Client: The target is a DUF2442 domain-containing protein from an unclassified Brevundimonas.

Target sequence: MTTDVVRIRKLQRLGEYRLKLWFSDGRAGEWDFSDLARRGTPVTRPFEDPAYFDRVFLEFGALTWPNGYDWAPEALLADMKAAGVLKVESAAA

Starting nanobody, numbered sequentially: QVQLQESGGGLVQAGGSLRLSCAASGSISSINDAGWYRQAPGKQRELVAVINSGITYYADSVKGRFTISRDNAKNTVYLQMDSLRPEDTAVYYCNAWFRGRYIEDYWGQGTQVTVSS

Consultant: Every structure and binding outcome here is computed, and none is measured.

Client: After S29Q+S53G+I103V, does the nanobody bind more or less avidly?

Consultant: More avidly, the predictions say, so this becomes the working design. In CDR1, Q29 gains a hydrogen bond to target D79. In CDR2, G53 gives up serine's bond to target D70, and in CDR3, V103 loses isoleucine's contact with target D35. The pose shifts and other contacts rearrange, so no single substitution earns the credit.

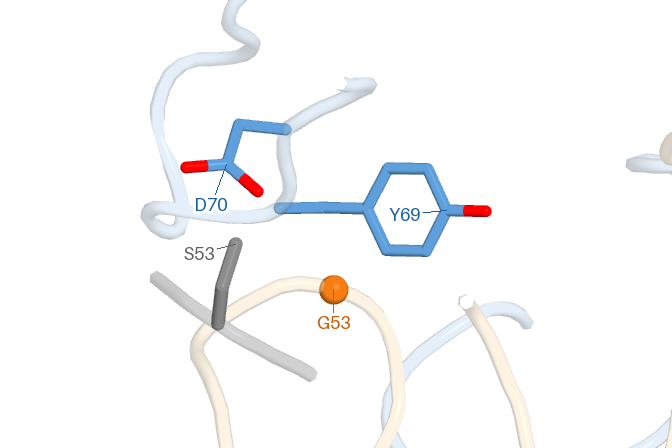
S53G near target Y69 and D70, with the old side chain gray, the new one orange and target residues blue. Throughout, dashed lines are the polar contacts of just the one model drawn; the text goes by what most predictions agree on, which may be fewer bonds.

Client: Does G54R+T56W+R99T weaken or strengthen the grip?

Consultant: The predicted grip is much weaker, with no reliable pose. The backbone of G54 in CDR2 bonds to target D70, and arginine may crowd that approach. T56 has no steady contact, while R99 in CDR3 only grazes target W31, W71 and D79.

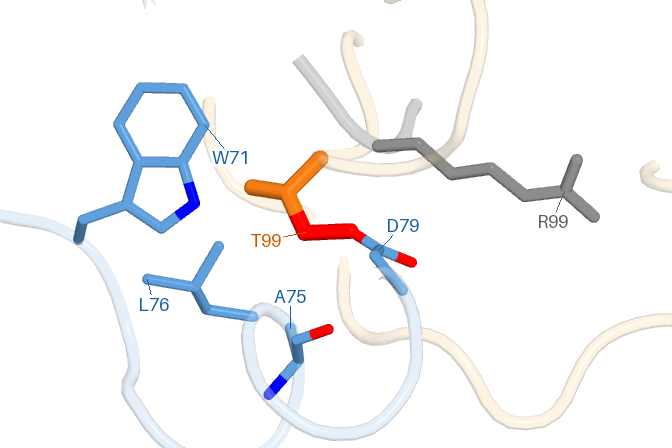
R99T with target W71, A75, L76 and D79.

Client: How does F98Y+R99T alter recognition?

Consultant: Predicted recognition worsens sharply, and no convincing complex forms. F98 has no steady target contact and R99 only marginal ones, so the contacts don't explain the loss.

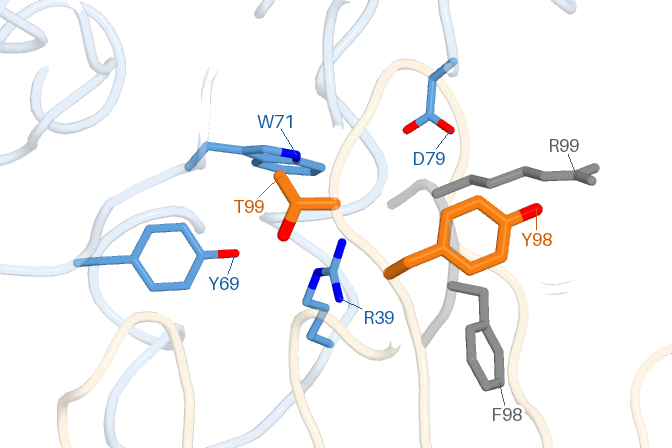
F98Y+R99T laid onto the earlier pose, with target R39, Y69, W71 and D79.

Client: With N95K+R99T, is binding more or less avid?

Consultant: More avid, in the prediction, and both enter the working design. Position 95, at the base of CDR3, has no steady target contact before or after, and T99 just brushes target W71 and D79. Any benefit may come through loop shape. Threonine at 99 is evidently acceptable in this company.

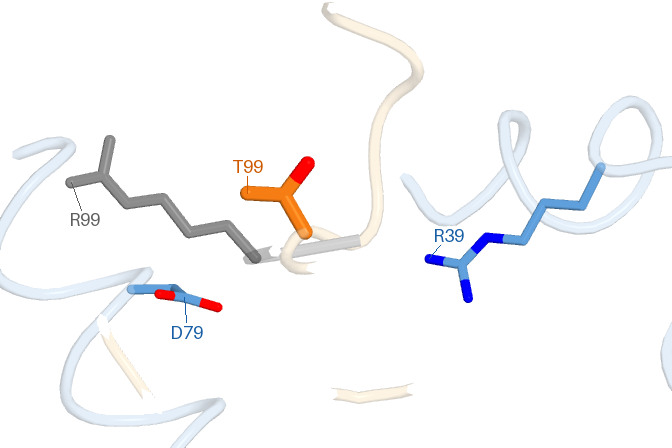
R99T with target R39 and D79.

Client: What does T99Y+G100T+R101K do to the grip?

Consultant: It is predicted to weaken greatly, leaving no dependable pose. These CDR3 residues lie lightly against the target, T99 by its W71 and D79, and G100 and R101 by its D35. Extra bulk or the loss of glycine's flexibility could disturb the turn.

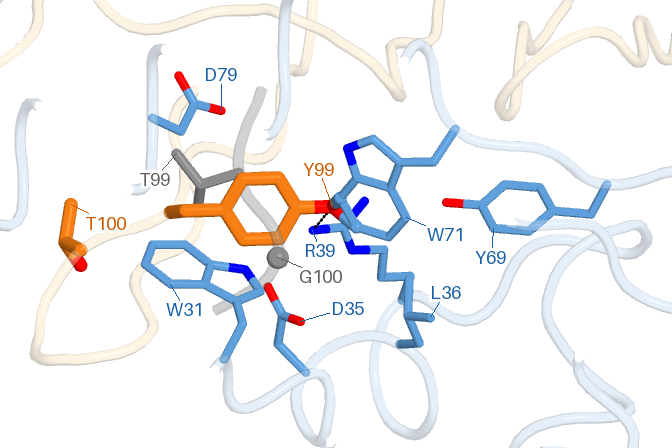
T99Y+G100T with target W31, D35, L36, R39, Y69, W71 and D79.

Client: How does N52I+G54H affect recognition?

Consultant: Modelled recognition is far poorer, with no settled pose. In the working design, N52 rests on target Y69, and both N52 and the G54 backbone hydrogen-bond to target D70. Isoleucine's side chain cannot make such a bond, and histidine may crowd the turn.

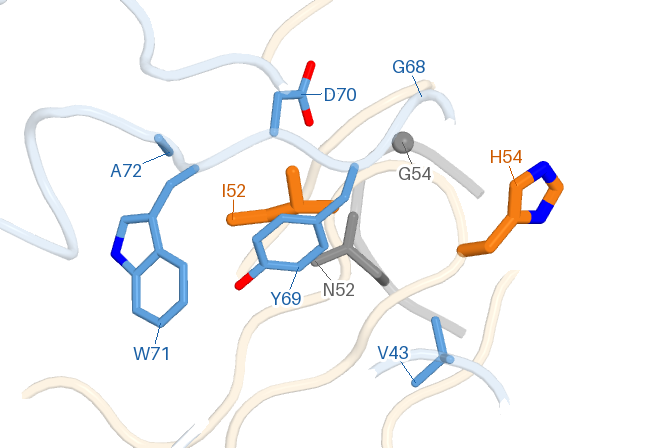
N52I+G54H with target V43, G68, Y69, D70, W71 and A72.

Client: Does G54D+T99P make binding more or less avid?

Consultant: Much less avid, by prediction, and the placement becomes uncertain. Aspartate puts a negative charge where glycine's backbone meets target D70, while proline constrains CDR3 near target W71. Every replacement of G54 so far accompanies a large loss, suggesting little room there.

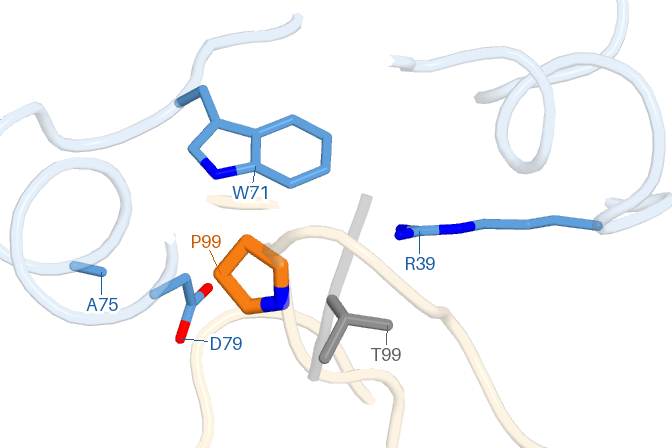
T99P laid onto the earlier pose, with target R39, W71, A75 and D79.

Client: Is the grip weaker or stronger with G53S+Y102P?

Consultant: Stronger, as modelled, and both join the working design. Restoring serine brings back its hydrogen bond to target D70. P102 loses tyrosine's faint contacts with target D35 and R38, but neighbouring V103 now settles against that D35. The restored bond and a stiffer CDR3 could each contribute.

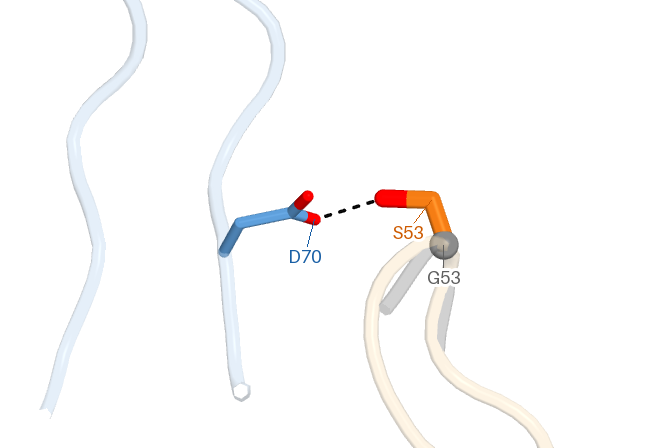
G53S with target D70.

Client: What happens to recognition with V50L+N52H?

Consultant: It deteriorates badly in the prediction, with no credible pose. V50 sits against target T41, and N52 fits by target Y69 and the D70 backbone. Both replacements are larger and may overfill this part of CDR2.

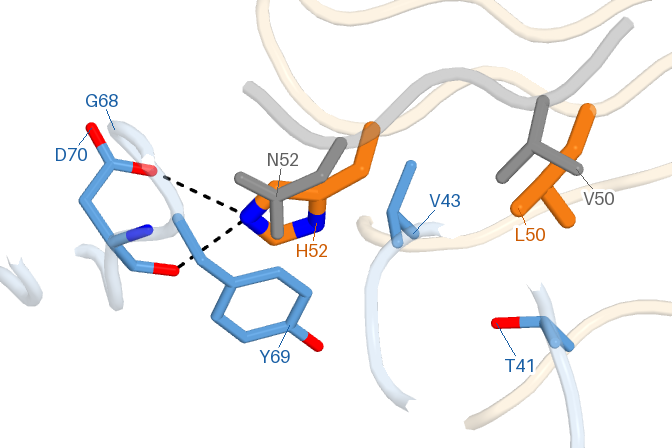
V50L+N52H with target T41, V43, G68, Y69 and D70.

Client: After N52H+Y57K, is binding more or less avid?

Consultant: Far less avid, the modelling suggests, again without a trustworthy pose. Besides replacing N52 and its bond to target D70, this removes the CDR2 ring that lies against target P42. Aromatic rings suit proline's flat face, which flexible, charged lysine probably covers poorly.

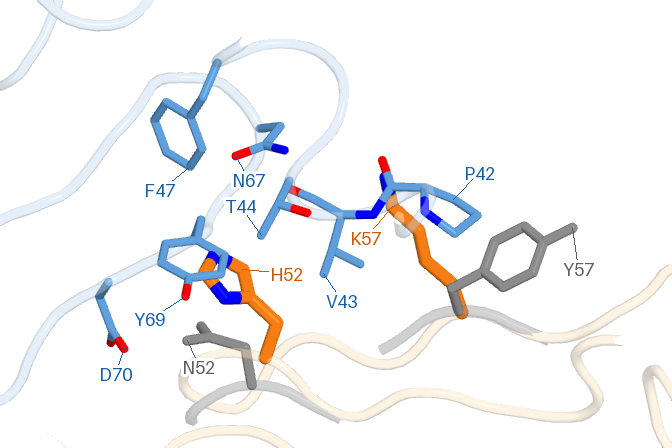
N52H+Y57K laid onto the earlier pose, with target P42, V43, T44, F47, N67, Y69 and D70.

Client: Does Q29S+V103D loosen or tighten the grip?

Consultant: Neither; the predicted grip is essentially unchanged, so the working design stays. Q29 by now only skims target D79, as does serine. D103 trades valine's contact with target D35 for a salt bridge to target R38. P102 takes over against that D35, while R101 leaves target W31, so gains and losses may cancel.

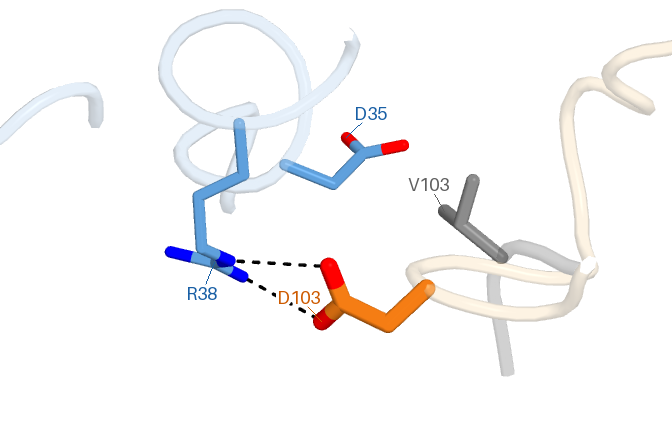
V103D with target D35 and R38, the old binder laid onto the new pose.

Client: How does N32W+V50N+I55H change recognition?

Consultant: Computed recognition falls steeply, and no pose is convincing. N32 in CDR1 hydrogen-bonds to target R39 and Y69 and touches target W71, a polar niche that tryptophan may overfill. The other substitutions put polar groups where V50 meets target T41 and I55 covers target V43 and N67 through Y69.

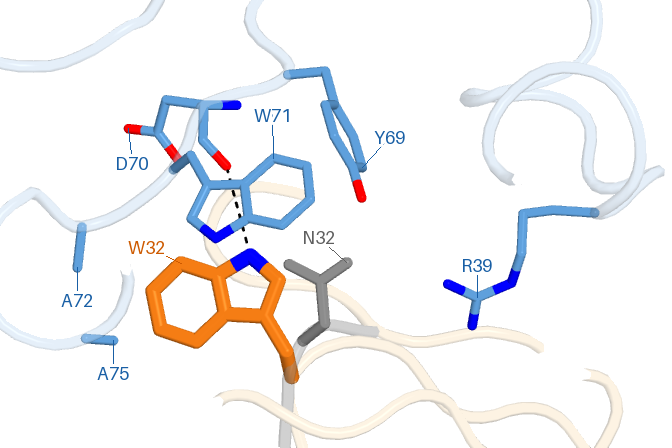
N32W with target R39, Y69, D70, W71, A72 and A75.

Client: Does the nanobody bind more or less avidly with Q29E+T56V?

Consultant: Less avidly, according to the prediction. Position 29 still only grazes target D79, and position 56 target V43. Glutamate might be repelled by that aspartate, but the contacts themselves offer no explanation.

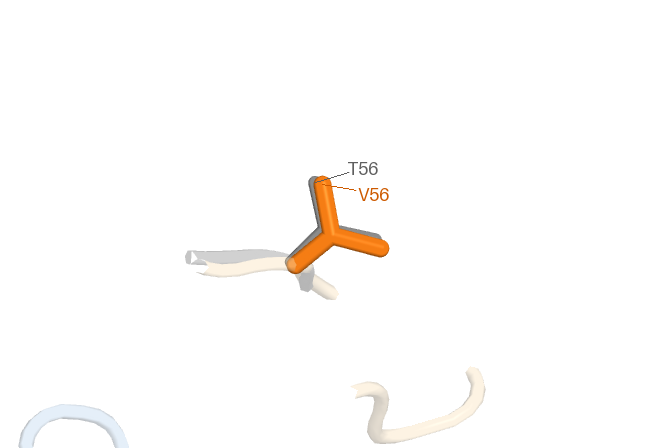
T56V, with no target residue close enough to be drawn.

Client: Does I55V+V103Y strengthen or weaken the grip?

Consultant: It weakens the modelled grip. The shorter V55 keeps target V43, G68 and Y69 but loses N67, and the G54 backbone bond to target D70 disappears. Y103 lacks valine's contact with target D35. A new contact between T99 and target A75 apparently cannot compensate.

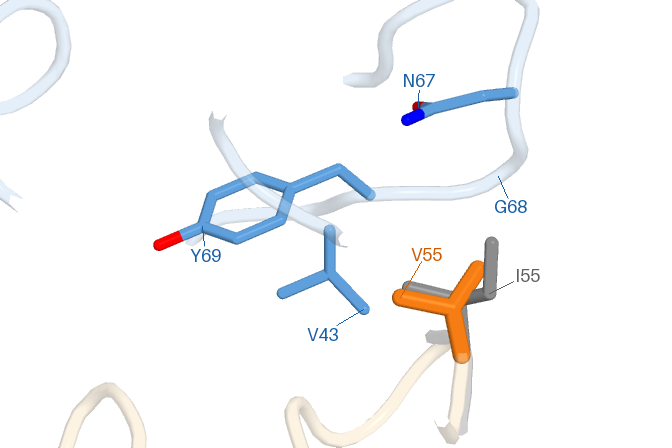
I55V with target V43, N67, G68 and Y69.

Client: How does recognition respond to S53K+G100N+R101I?

Consultant: It is predicted to worsen. K53 touches target D70 but, despite its opposite charge, loses serine's hydrogen bond. N100 lacks the backbone bond that G100 makes to target D79 in the working design. I101 gives up arginine's contact with target W31 and only brushes D35.

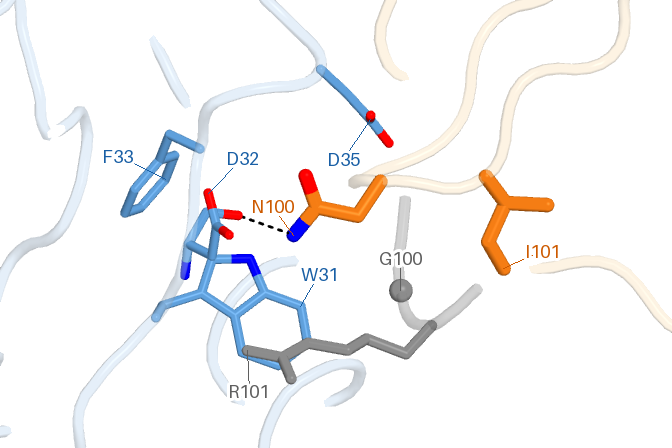
G100N+R101I with target W31, D32, F33 and D35, the old binder laid onto the new pose.

Client: After N32R+V103T, is binding more or less avid?

Consultant: Much less avid, as computed. R32 still touches target W71 but loses the hydrogen bonds to target R39 and Y69, perhaps being too long and repelled by that arginine. T103 also leaves target D35, and R101 leaves target W31, so position 32 may be only part of the cause.

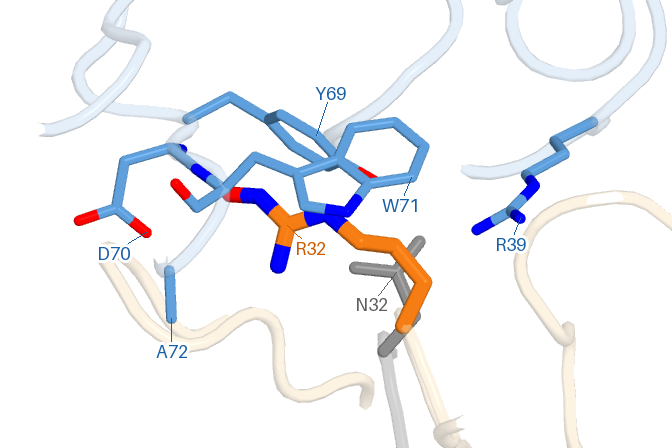
N32R with target R39, Y69, D70, W71 and A72.

Client: What becomes of the grip with D33Y+S53T?

Consultant: It weakens severely in the prediction, with no reliable placement. D33 in CDR1 forms a salt bridge with target R39 and a hydrogen bond with target Y69, and tyrosine removes the charge while adding bulk. Threonine keeps a hydroxyl at 53, but its methyl might hinder bonding to target D70.

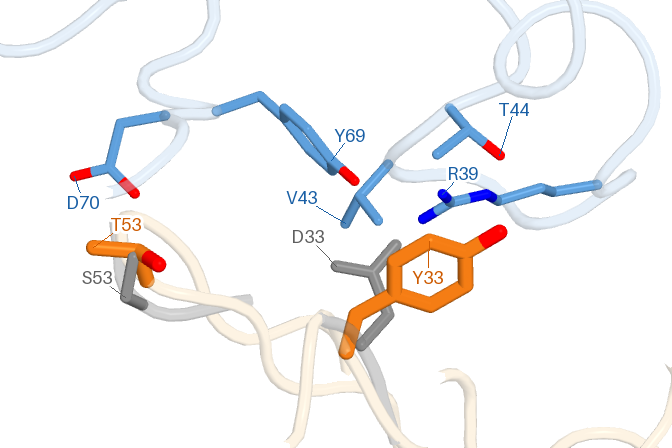
D33Y+S53T laid onto the earlier pose, with target R39, V43, T44, Y69 and D70.

Client: How does D33Y+N52L+V103K alter recognition?

Consultant: Predicted recognition is far worse, and the pose is unresolved. The side chains that bond to target R39 and the D70 backbone are both replaced, which probably matters most. Lysine also replaces V103 beside target D35, but its effect cannot be separated.

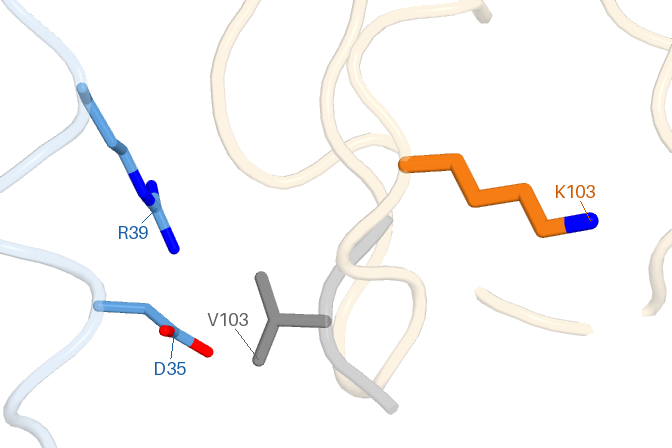
V103K laid onto the earlier pose, with target D35 and R39.

Client: With I55L+R101I, does the nanobody bind more or less avidly?

Consultant: Less avidly, the predictions indicate. L55 retains target V43, N67 and Y69 but loses G68. As with V55, the G54 bond to target D70 goes while T99 gains target A75, hinting that isoleucine's shape helps seat CDR2. I101 again loses target W31, so either substitution could be responsible.

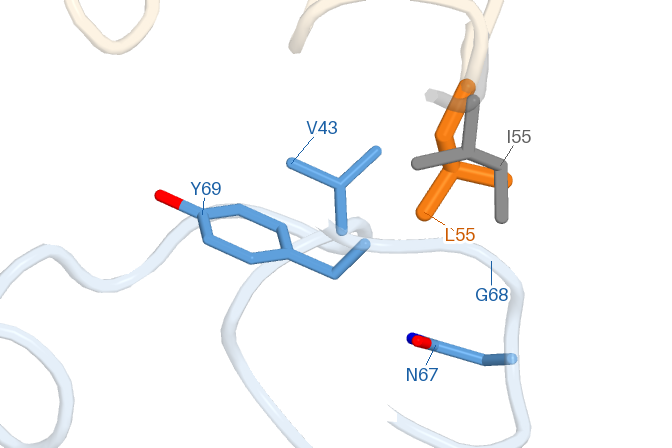
I55L with target V43, N67, G68 and Y69.

Client: Which design comes out best overall?

Consultant: The working design from round eight, carrying S29Q+N95K+R99T+Y102P+I103V, with serine restored at 53. It is predicted to bind far better than the start, though its modelled interface is only moderately certain.

Final sequence: QVQLQESGGGLVQAGGSLRLSCAASGSIQSINDAGWYRQAPGKQRELVAVINSGITYYADSVKGRFTISRDNAKNTVYLQMDSLRPEDTAVYYCKAWFTGRPVEDYWGQGTQVTVSS

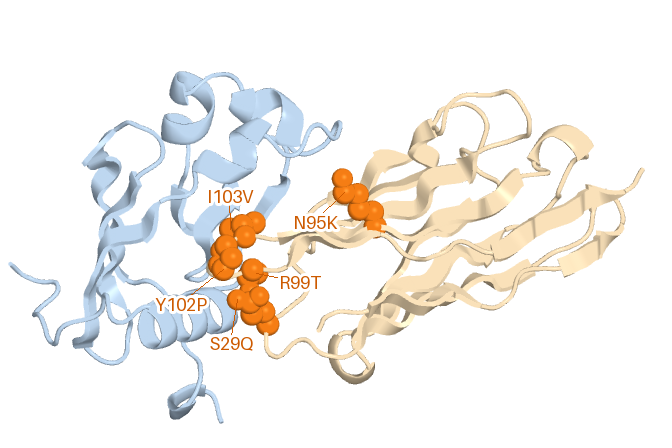
The whole final complex, with the target pale blue, the binder pale orange and side chains that differ from the start as orange spheres.

Client: What does this target want from a binder?

Consultant: The predictions favor compact polar side chains around target R39, Y69 and D70. The binder supplies N32 and acidic D33 for the first two, and N52, S53 and the G54 backbone for the aspartate. Beside these, they favor nonpolar and aromatic cover: V50 and W97 on target T41, L47 and Y57 on target P42, and I55 across target V43 and N67 through Y69.

In the final model's CDR3, T99 and the G100 backbone bond to target D79, R101 lies on target W31, and V103 meets target D35. Position 103 appears more adaptable, since aspartate is tolerated alongside Q29S.

The predictions argue against enlarging binder positions 32, 33 or 52, replacing G54 or G100, reshaping I55 or putting isoleucine at 101. Because substitutions always come in groups, each of these preferences is an inference.